The target was small ribosomal subunit protein uS8 from Orientia tsutsugamushi.

Target sequence: MSMSDTLADMLTRIRNAQRSRLMYVNAPSSRRKEAILDVLVKEGFIHSFLVHEVRNGVKEINIKLKYSPKGESNIKEINRVSTPGKRVYLSIKKLRPYYNNMGIYIISTSKGIMSDREARKLGVGGEVICKVF

Starting minibinder sequence: GKPKLTKEDFKKEVQEIIKKFEKHGIKAKLPKQAEELMDEEEMREALEFMEYVLKKQLERMKKEKQ

Here is the predicted structure of the unmutated complex.
């Protein structure tokens, strides 16, 4: 993993934490990560998250993970789509429902980071950051 | 059990925990969207989660002073 904080690092921490059945996971903060987590909370994939300073100017995100009543992970897959090595952009016309609407794409648009469902309603496309099921 | 937890009660409890963070020089934030989407059980879980994070941060700060 690179020395810089990346979105991929946070997604991997979430994936590993859910596989291990942990209640909480943390990651270094960034505005982009916070926006992605807002979408995950809104779509019901995670319970919530808390951002706090650990020292002057350094922030940490703590994430509360969510499990089904049977104890199964609420997130079955969470993967980057657009990466530094291969950027992926889609128009709204090419944006099809993921997994028959059982999952989402999280998209960075001119109007902000949002689910593919919201992007379609607003008529915007953008960079497909990740997919979640 | 416990008395019913209203959204007004939840907001007050969140503010009290945020004040505990601030008393120790820690700025903390719970996203507003999370608050609006929660049922009663989720609100209780959110408060428990916030207290856990506070406790862990205070323990870390205590160890750094030793």
């Amino acid at each position: 993993m690179s020395m810089s904080d990346t979105l991929a690092d946070m997604l991997t921490r979430i994936r590993n934490a859910q596989r291990s059945r942990l209640m909480y996971v943390n990651a270094p903060s960034s505005r982009r990560k916070e926006a992605i987590l807002d979408v995950l909370v809104k779509e019901g994939f995670i319970h919530s998250f808390l951002v706090h300073e650990v020292r002057n100017g350094v922030k940490e995100i703590n994430i509360k993970l969510k499990y089904s009543p049977k104890g199964e992970s609420n997130i079955k897959e969470i993967n980057r789509v657009s990466t530094p090595g291969k950027r992926v952009y889609l128009s709204i016309k090419k944006l099809r429902p993921y997994y028959n609407n059982m999952g989402i794409y999280i998209i960075s648009t001119s109007k902000g980071i949002m689910s593919d469902r919201e992007a379609r309603k607003l008529g915007v496309g953008g960079e497909v950051i990740c997919k979640v099921f | 059990g416990k008395p019913k937890l209203t959204k007004e009660d939840f907001k007050k409890e969140v503010q009290e925990i945020i004040k505990k963070f601030e008393k120790h020089g820690i700025k903390a934030k719970l996203p507003k969207q999370a608050e609006e989407l929660m049922d009663e059980e989720e609100m209780r879980e959110a408060l428990e989660f916030m207290e856990y994070v506070l406790k862990k941060q205070l323990e870390r700060m205590k160890k750094e002073k030793q």

All structures and binding outcomes described here were computed rather than measured.

The first trial made Gln57Thr in the binder's second helix, where the glutamine rested against target His52. Of the two designs, the parent was predicted to be the better binder, and it was kept. Threonine still touched His52, but binder Ala28 lost its contact with that histidine, and binder Lys29 lost a salt bridge to target Glu34. A short, beta-branched side chain may have suited this helical site poorly.

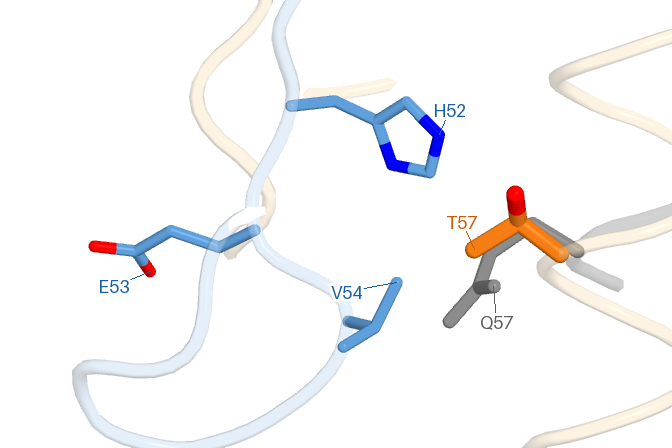
Gln57Thr beside target His52, Glu53 and Val54, with the old side chain gray, the new one orange and target residues blue. Dashes in these pictures mark polar contacts in a single prediction; the discussion ignores those that don't recur across predictions.

Next came Gln15Glu + Gln33Lys + Ala34Gln. Gln15, in the first helix, had no stable target contact, while in the loop Gln33 grazed target Asp38 and Ala34 grazed target Val41 and Ser48. There was reason to expect slightly stronger binding, and this variant became the parent. Gln34 lay against target Val41, Ser48 and Phe49 and hydrogen-bonded to the Phe49 backbone, whereas Glu15 and Lys33 made no lasting contact. Glutamine's longer reach at position 34 offered a plausible explanation, although no substitution was tested separately.

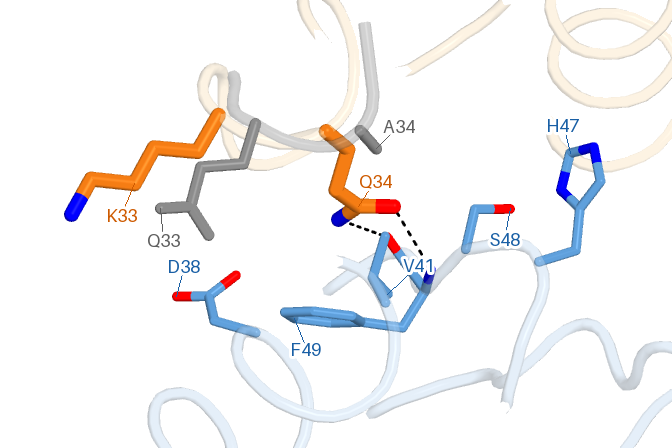
Ala34Gln and Gln33Lys with target Asp38, Val41, His47, Ser48 and Phe49.

Gln57Glu changed a glutamine that now touched target His52 and Val54 and hydrogen-bonded to the Val54 backbone. Once it was introduced, the design became a weaker binder in the prediction, so the parent stayed. Glutamate hydrogen-bonded to His52 but lost Val54 and sat near target Glu60. Repulsion between the two acids, and the loss of the amide's hydrogen-bond donor, probably outweighed polar contacts gained elsewhere.

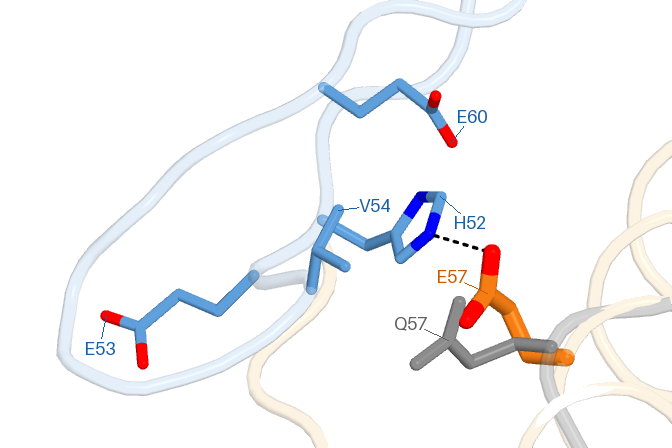
Gln57Glu with target His52, Glu53, Val54 and Glu60.

Asp9Glu lengthened a first-helix residue that had no regular partner on the target. With this substitution, the parent was matched in predicted binding and was retained. Glu9 also stayed off the interface, so little effect was unsurprising, even though some packing shifted elsewhere.

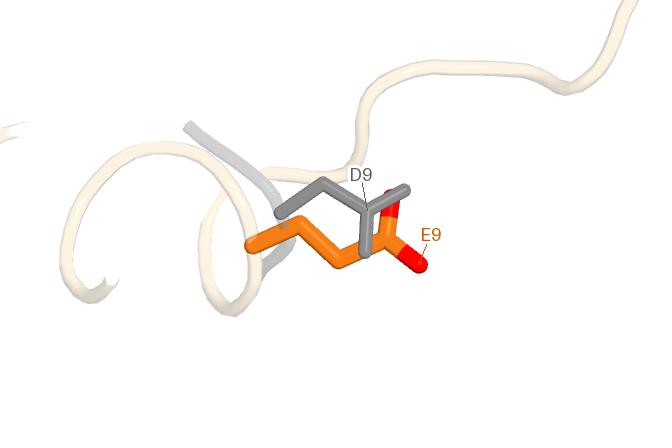
Asp9Glu, with no target residue near enough to draw.

Glu41Lys reversed a charge in the second helix, again at a position without a stable target contact. Recognition of the target was predicted to continue essentially unaltered, and the substitution was left behind. Lysine found no partner either, suggesting that charge mattered little here.

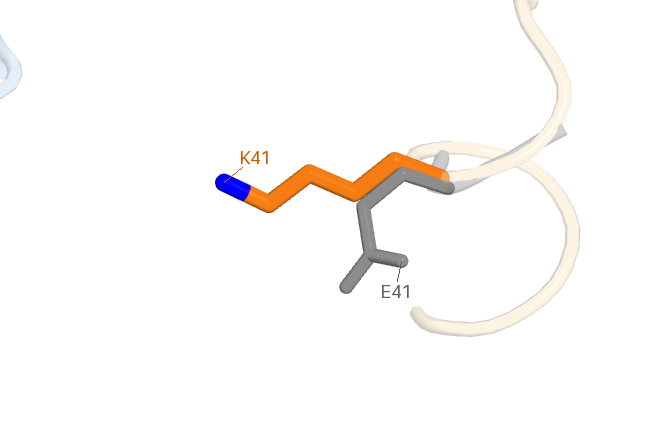
Glu41Lys, with no target residue close enough to appear.

The sixth trial combined Lys20Arg + Leu37Tyr + Ala46Val. Lys20 in the first helix lay off the interface, loop residue Leu37 leaned on target Val41 and Lys42, and Ala46 in the second helix brushed target His47. Neither parent nor variant emerged as the better predicted binder, so the parent remained. Tyr37 kept leucine's partners, Val46 only skimmed target His47 and Ser48, and Arg20 engaged nothing. The larger side chains apparently added little useful packing.

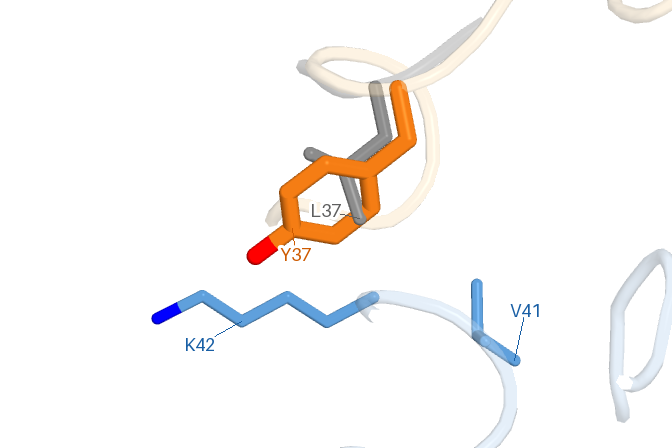
Leu37Tyr with target Val41 and Lys42.

Pro31Ser altered the binder's strand, where proline sat against target Phe49. The modelling gave reason to expect slightly stronger binding, and the substitution was carried forward. Serine kept that contact and added hydrogen bonding to the Phe49 backbone, including a bond between the two main chains. Proline lacks a backbone NH, so replacing it probably let the strands pair further. Elsewhere, binder Lys56 gained bonds to target Glu60 and Asn62, while binder Gln34 lost its bond to target Phe49.

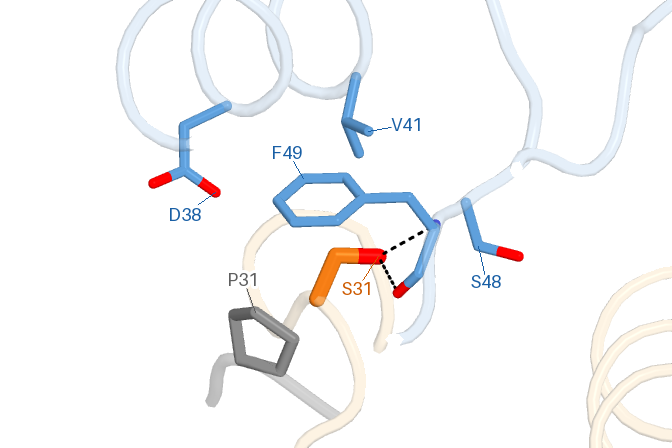
Pro31Ser with target Asp38, Val41, Ser48 and Phe49.

Glu42Asp shortened a second-helix residue that lay against target His47, bonded to it through its own backbone, and formed a salt bridge with target Lys66. With aspartate in place, predicted binding became neither tighter nor weaker, and Glu42 stayed. Asp42 kept only the backbone bond. New contacts between binder Lys33 and target His47 may have compensated, or the lost contacts may have been worth little.

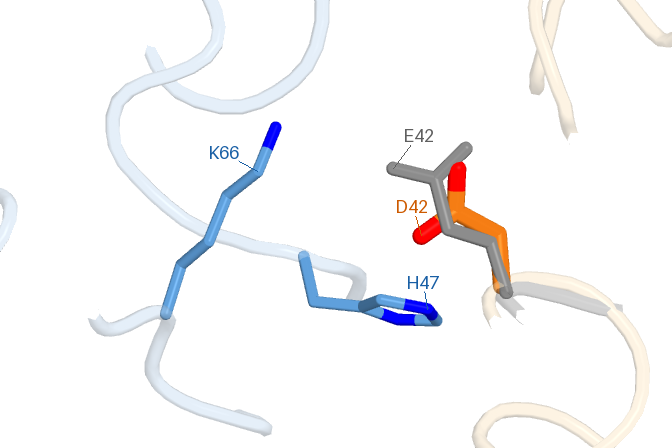
Glu42Asp with target His47 and Lys66.

Ala46Val was then tried alone, replacing the alanine that just reached target His47. The parent was predicted to remain the better binder by a slight margin and was kept. Valine pressed more fully on His47, but binder Glu42 lost its bonds to target His47 and Lys66. The extra bulk may have nudged this neighbor aside, although the neutral sixth trial, which included the same substitution, suggested that the cost was small or depended on context.

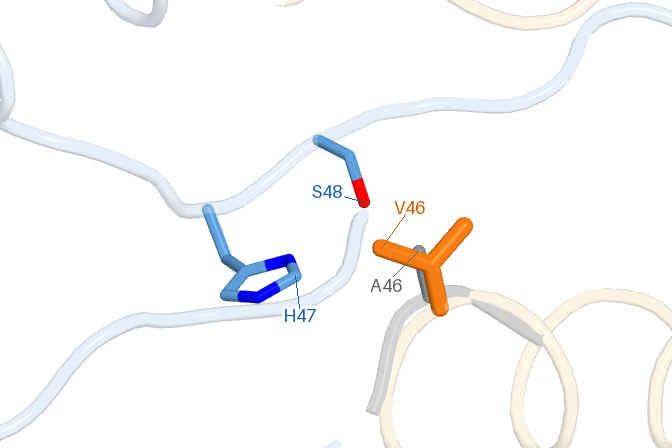
Ala46Val with target His47 and Ser48.

Lys27Asn + Met38Phe + Gln57Val followed. In the loops, Lys27 paired its backbone with target Glu53 and Met38 lightly touched target His47, while Gln57 engaged target His52 and the Val54 backbone. Computed recognition of the target continued about as before, leaving the parent in place. Asn27 preserved the pairing, as a main-chain interaction allows. Phe38 settled against target His47 and Ser48, Val57 kept only His52, and binder Ser31 lost its main-chain pairing with target Phe49. Gains and losses may have cancelled.

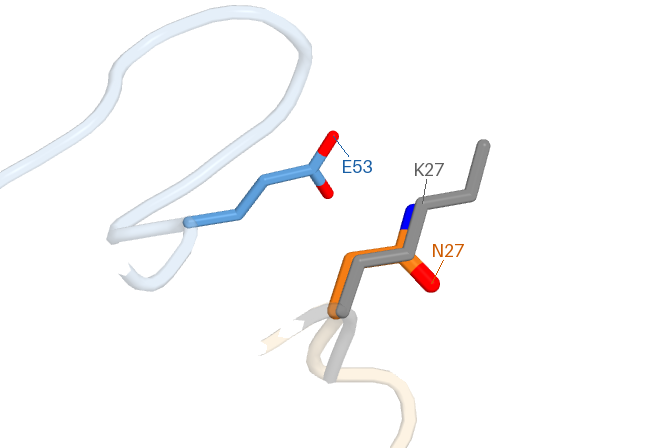
Lys27Asn with target Glu53.

Ser31Leu replaced the strand serine that both touched and hydrogen-bonded to target Phe49. Between parent and variant, the better predicted binder was the variant, which became the new parent. Leucine retained the main-chain bond and the packing, with no new partners, and a few contacts disappeared elsewhere. The contacts alone therefore did not explain the gain. Leucine may have buried more nonpolar surface while still supplying the NH that proline lacked.

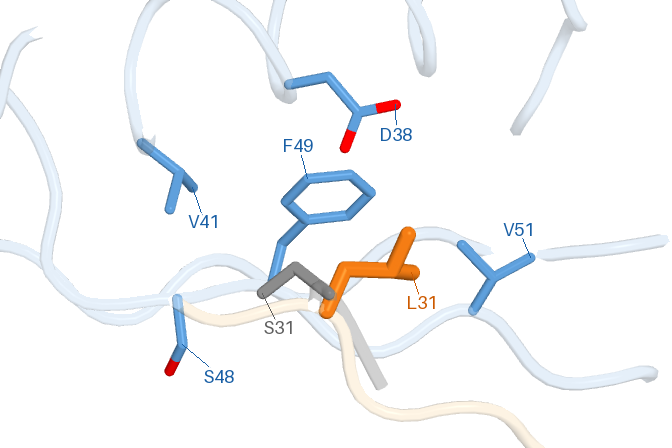
Ser31Leu with target Asp38, Val41, Ser48, Phe49 and Val51.

The twelfth trial made Met38Ser + Val53Asp + Gln57Ile. Met38 grazed target His47, Val53 in the second helix nestled against target His52 and Asn62, and Gln57 engaged target His52 and Val54. There was reason to expect far weaker binding, and the variant was dropped. It could not be placed reliably on the target, so its contacts were unknown. Putting a charged aspartate where valine had packed was a plausible cause, but the other two substitutions could have contributed.

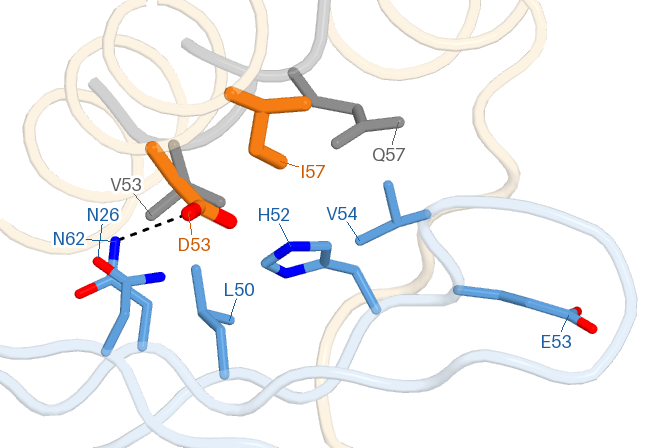
Val53Asp and Gln57Ile with target residues including Leu50, His52, Val54 and Asn62.

Ala28Trp enlarged a strand residue lying against target His52. Once tryptophan was introduced, the design became a weaker predicted binder, so alanine stayed. Trp28 still touched only His52, while binder Met50 lost its packing against target Leu50 and binder Gln57 its packing against target Val54. Despite some gains elsewhere, the large ring may have disturbed the seating of the second helix.

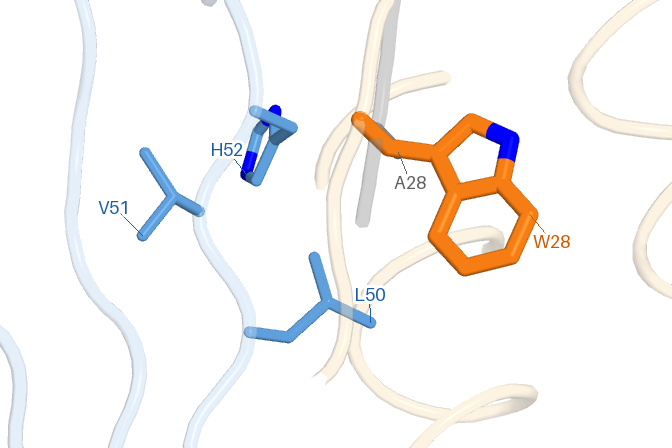
Ala28Trp with target Leu50, Val51 and His52.

Gln57Tyr put an aromatic ring in place of the glutamine that contacted target His52 and Val54. The parent was expected to remain the better binder and was retained. Tyrosine touched target His52 and Glu60 and hydrogen-bonded to the latter, but gave up Val54, and binder Val53 came away from His52. As with threonine and glutamate, the replacement seemed to fit its surroundings less well than glutamine.

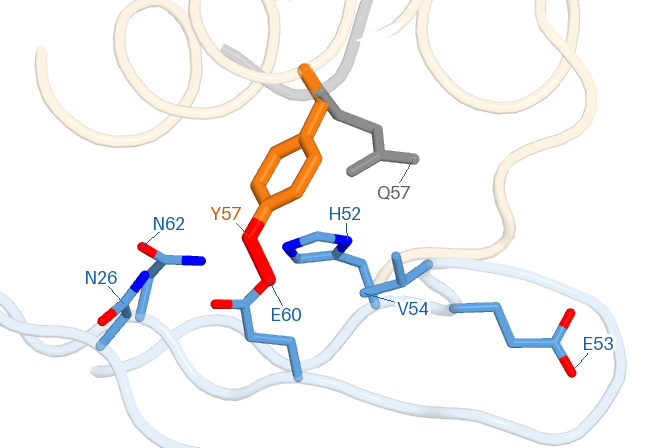
Gln57Tyr with target residues including His52, Val54, Glu60 and Asn62.

Ile26Tyr + Leu31Ile + Lys33Tyr changed the strand and its flanking loops. Ile26 touched target His52, Leu31 paired with target Phe49, and Lys33 sat near the like-charged target Lys66. Recognition was predicted to deteriorate sharply, and none of these was kept. Tyr26 moved to target Glu53, Val54 and Arg55, Tyr33 met target Val41 and Lys42, and Ile31 preserved leucine's contacts. Lost packing on His52, and between binder Glu42 and target His47, may have mattered, but the contacts neither explained so large a drop nor singled out one substitution.

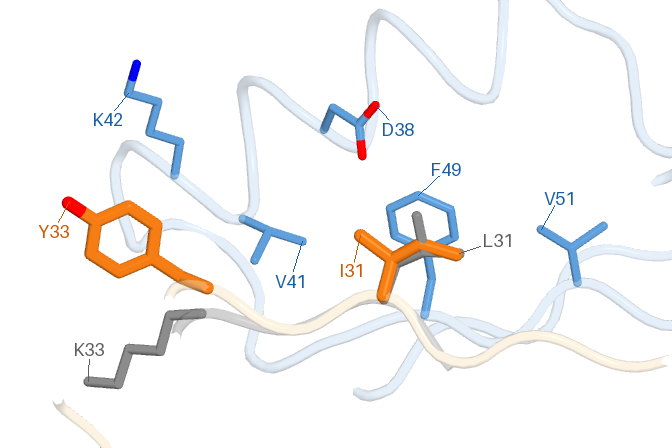
Leu31Ile and Lys33Tyr with target Asp38, Val41, Lys42, Phe49 and Val51.

Arg60His replaced a second-helix arginine that formed a salt bridge with target Glu60. The variant matched the parent in computed binding, and arginine was retained. Histidine lost the bridge and merely brushed target Val54, while binder Gln57 lost its hold on that valine. Neither interaction therefore appeared indispensable.

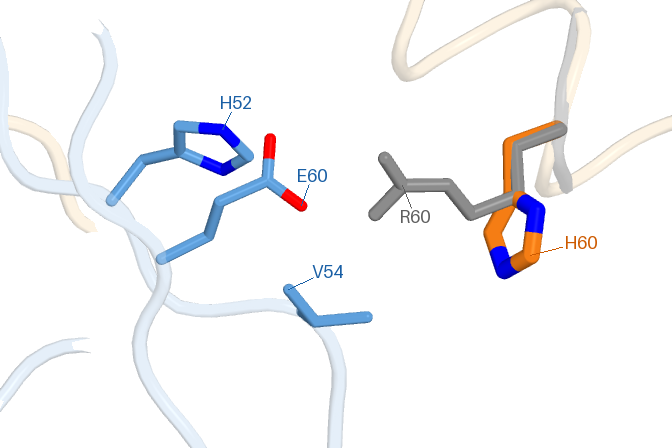
Arg60His with target His52, Val54 and Glu60.

The best design overall carried Gln15Glu + Pro31Leu + Gln33Lys + Ala34Gln. It was predicted to bind far better than the starting design, with a confidently modelled interface.

Final sequence: GKPKLTKEDFKKEVEEIIKKFEKHGIKAKLLKKQEELMDEEEMREALEFMEYVLKKQLERMKKEKQ

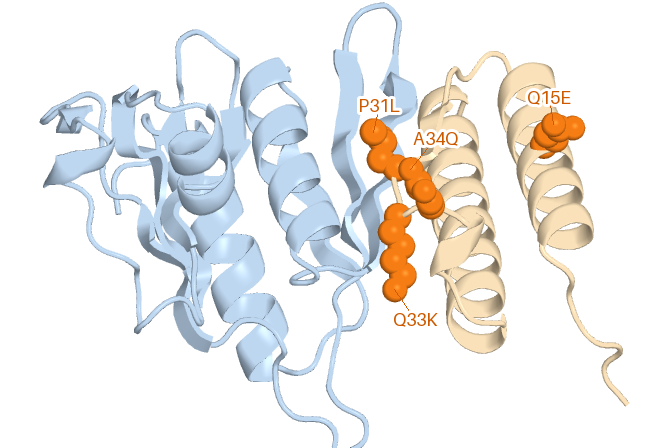
The whole final complex, with the target pale blue, the binder pale orange and side chains that differ from the start as orange spheres.

Taken together, the predictions favored a binder that paired its backbone with the target's strand, through binder positions 27, 29 and 31 opposite target Glu53, Val51 and Phe49. Position 31 did best with a backbone NH and a nonpolar side chain, leucine surpassing serine and serine slightly surpassing proline. Position 28 favored small alanine over tryptophan. Gln34 arrived with a slight gain, but its contacts did not persist in the final interface.

Alongside the strand, the favored designs packed their second helix onto the target's sheet. The binder's own aromatic Phe49, never varied, lay across target Tyr24, Phe49, Leu50 and residues 62 to 64, supported by binder Met50, Tyr52 and Val53. Binder Glu42 and Glu45 covered target His47, and neutral glutamine at position 57 outperformed every single replacement tried beside target His52. Individual salt bridges from binder positions 42 and 60 seemed dispensable, and single substitutions away from the interface achieved little. The predictions argued against bulk at position 28, against threonine, glutamate or tyrosine at 57 and, less certainly because they came in combinations, against aspartate at 53 and tyrosines in the loops flanking the strand.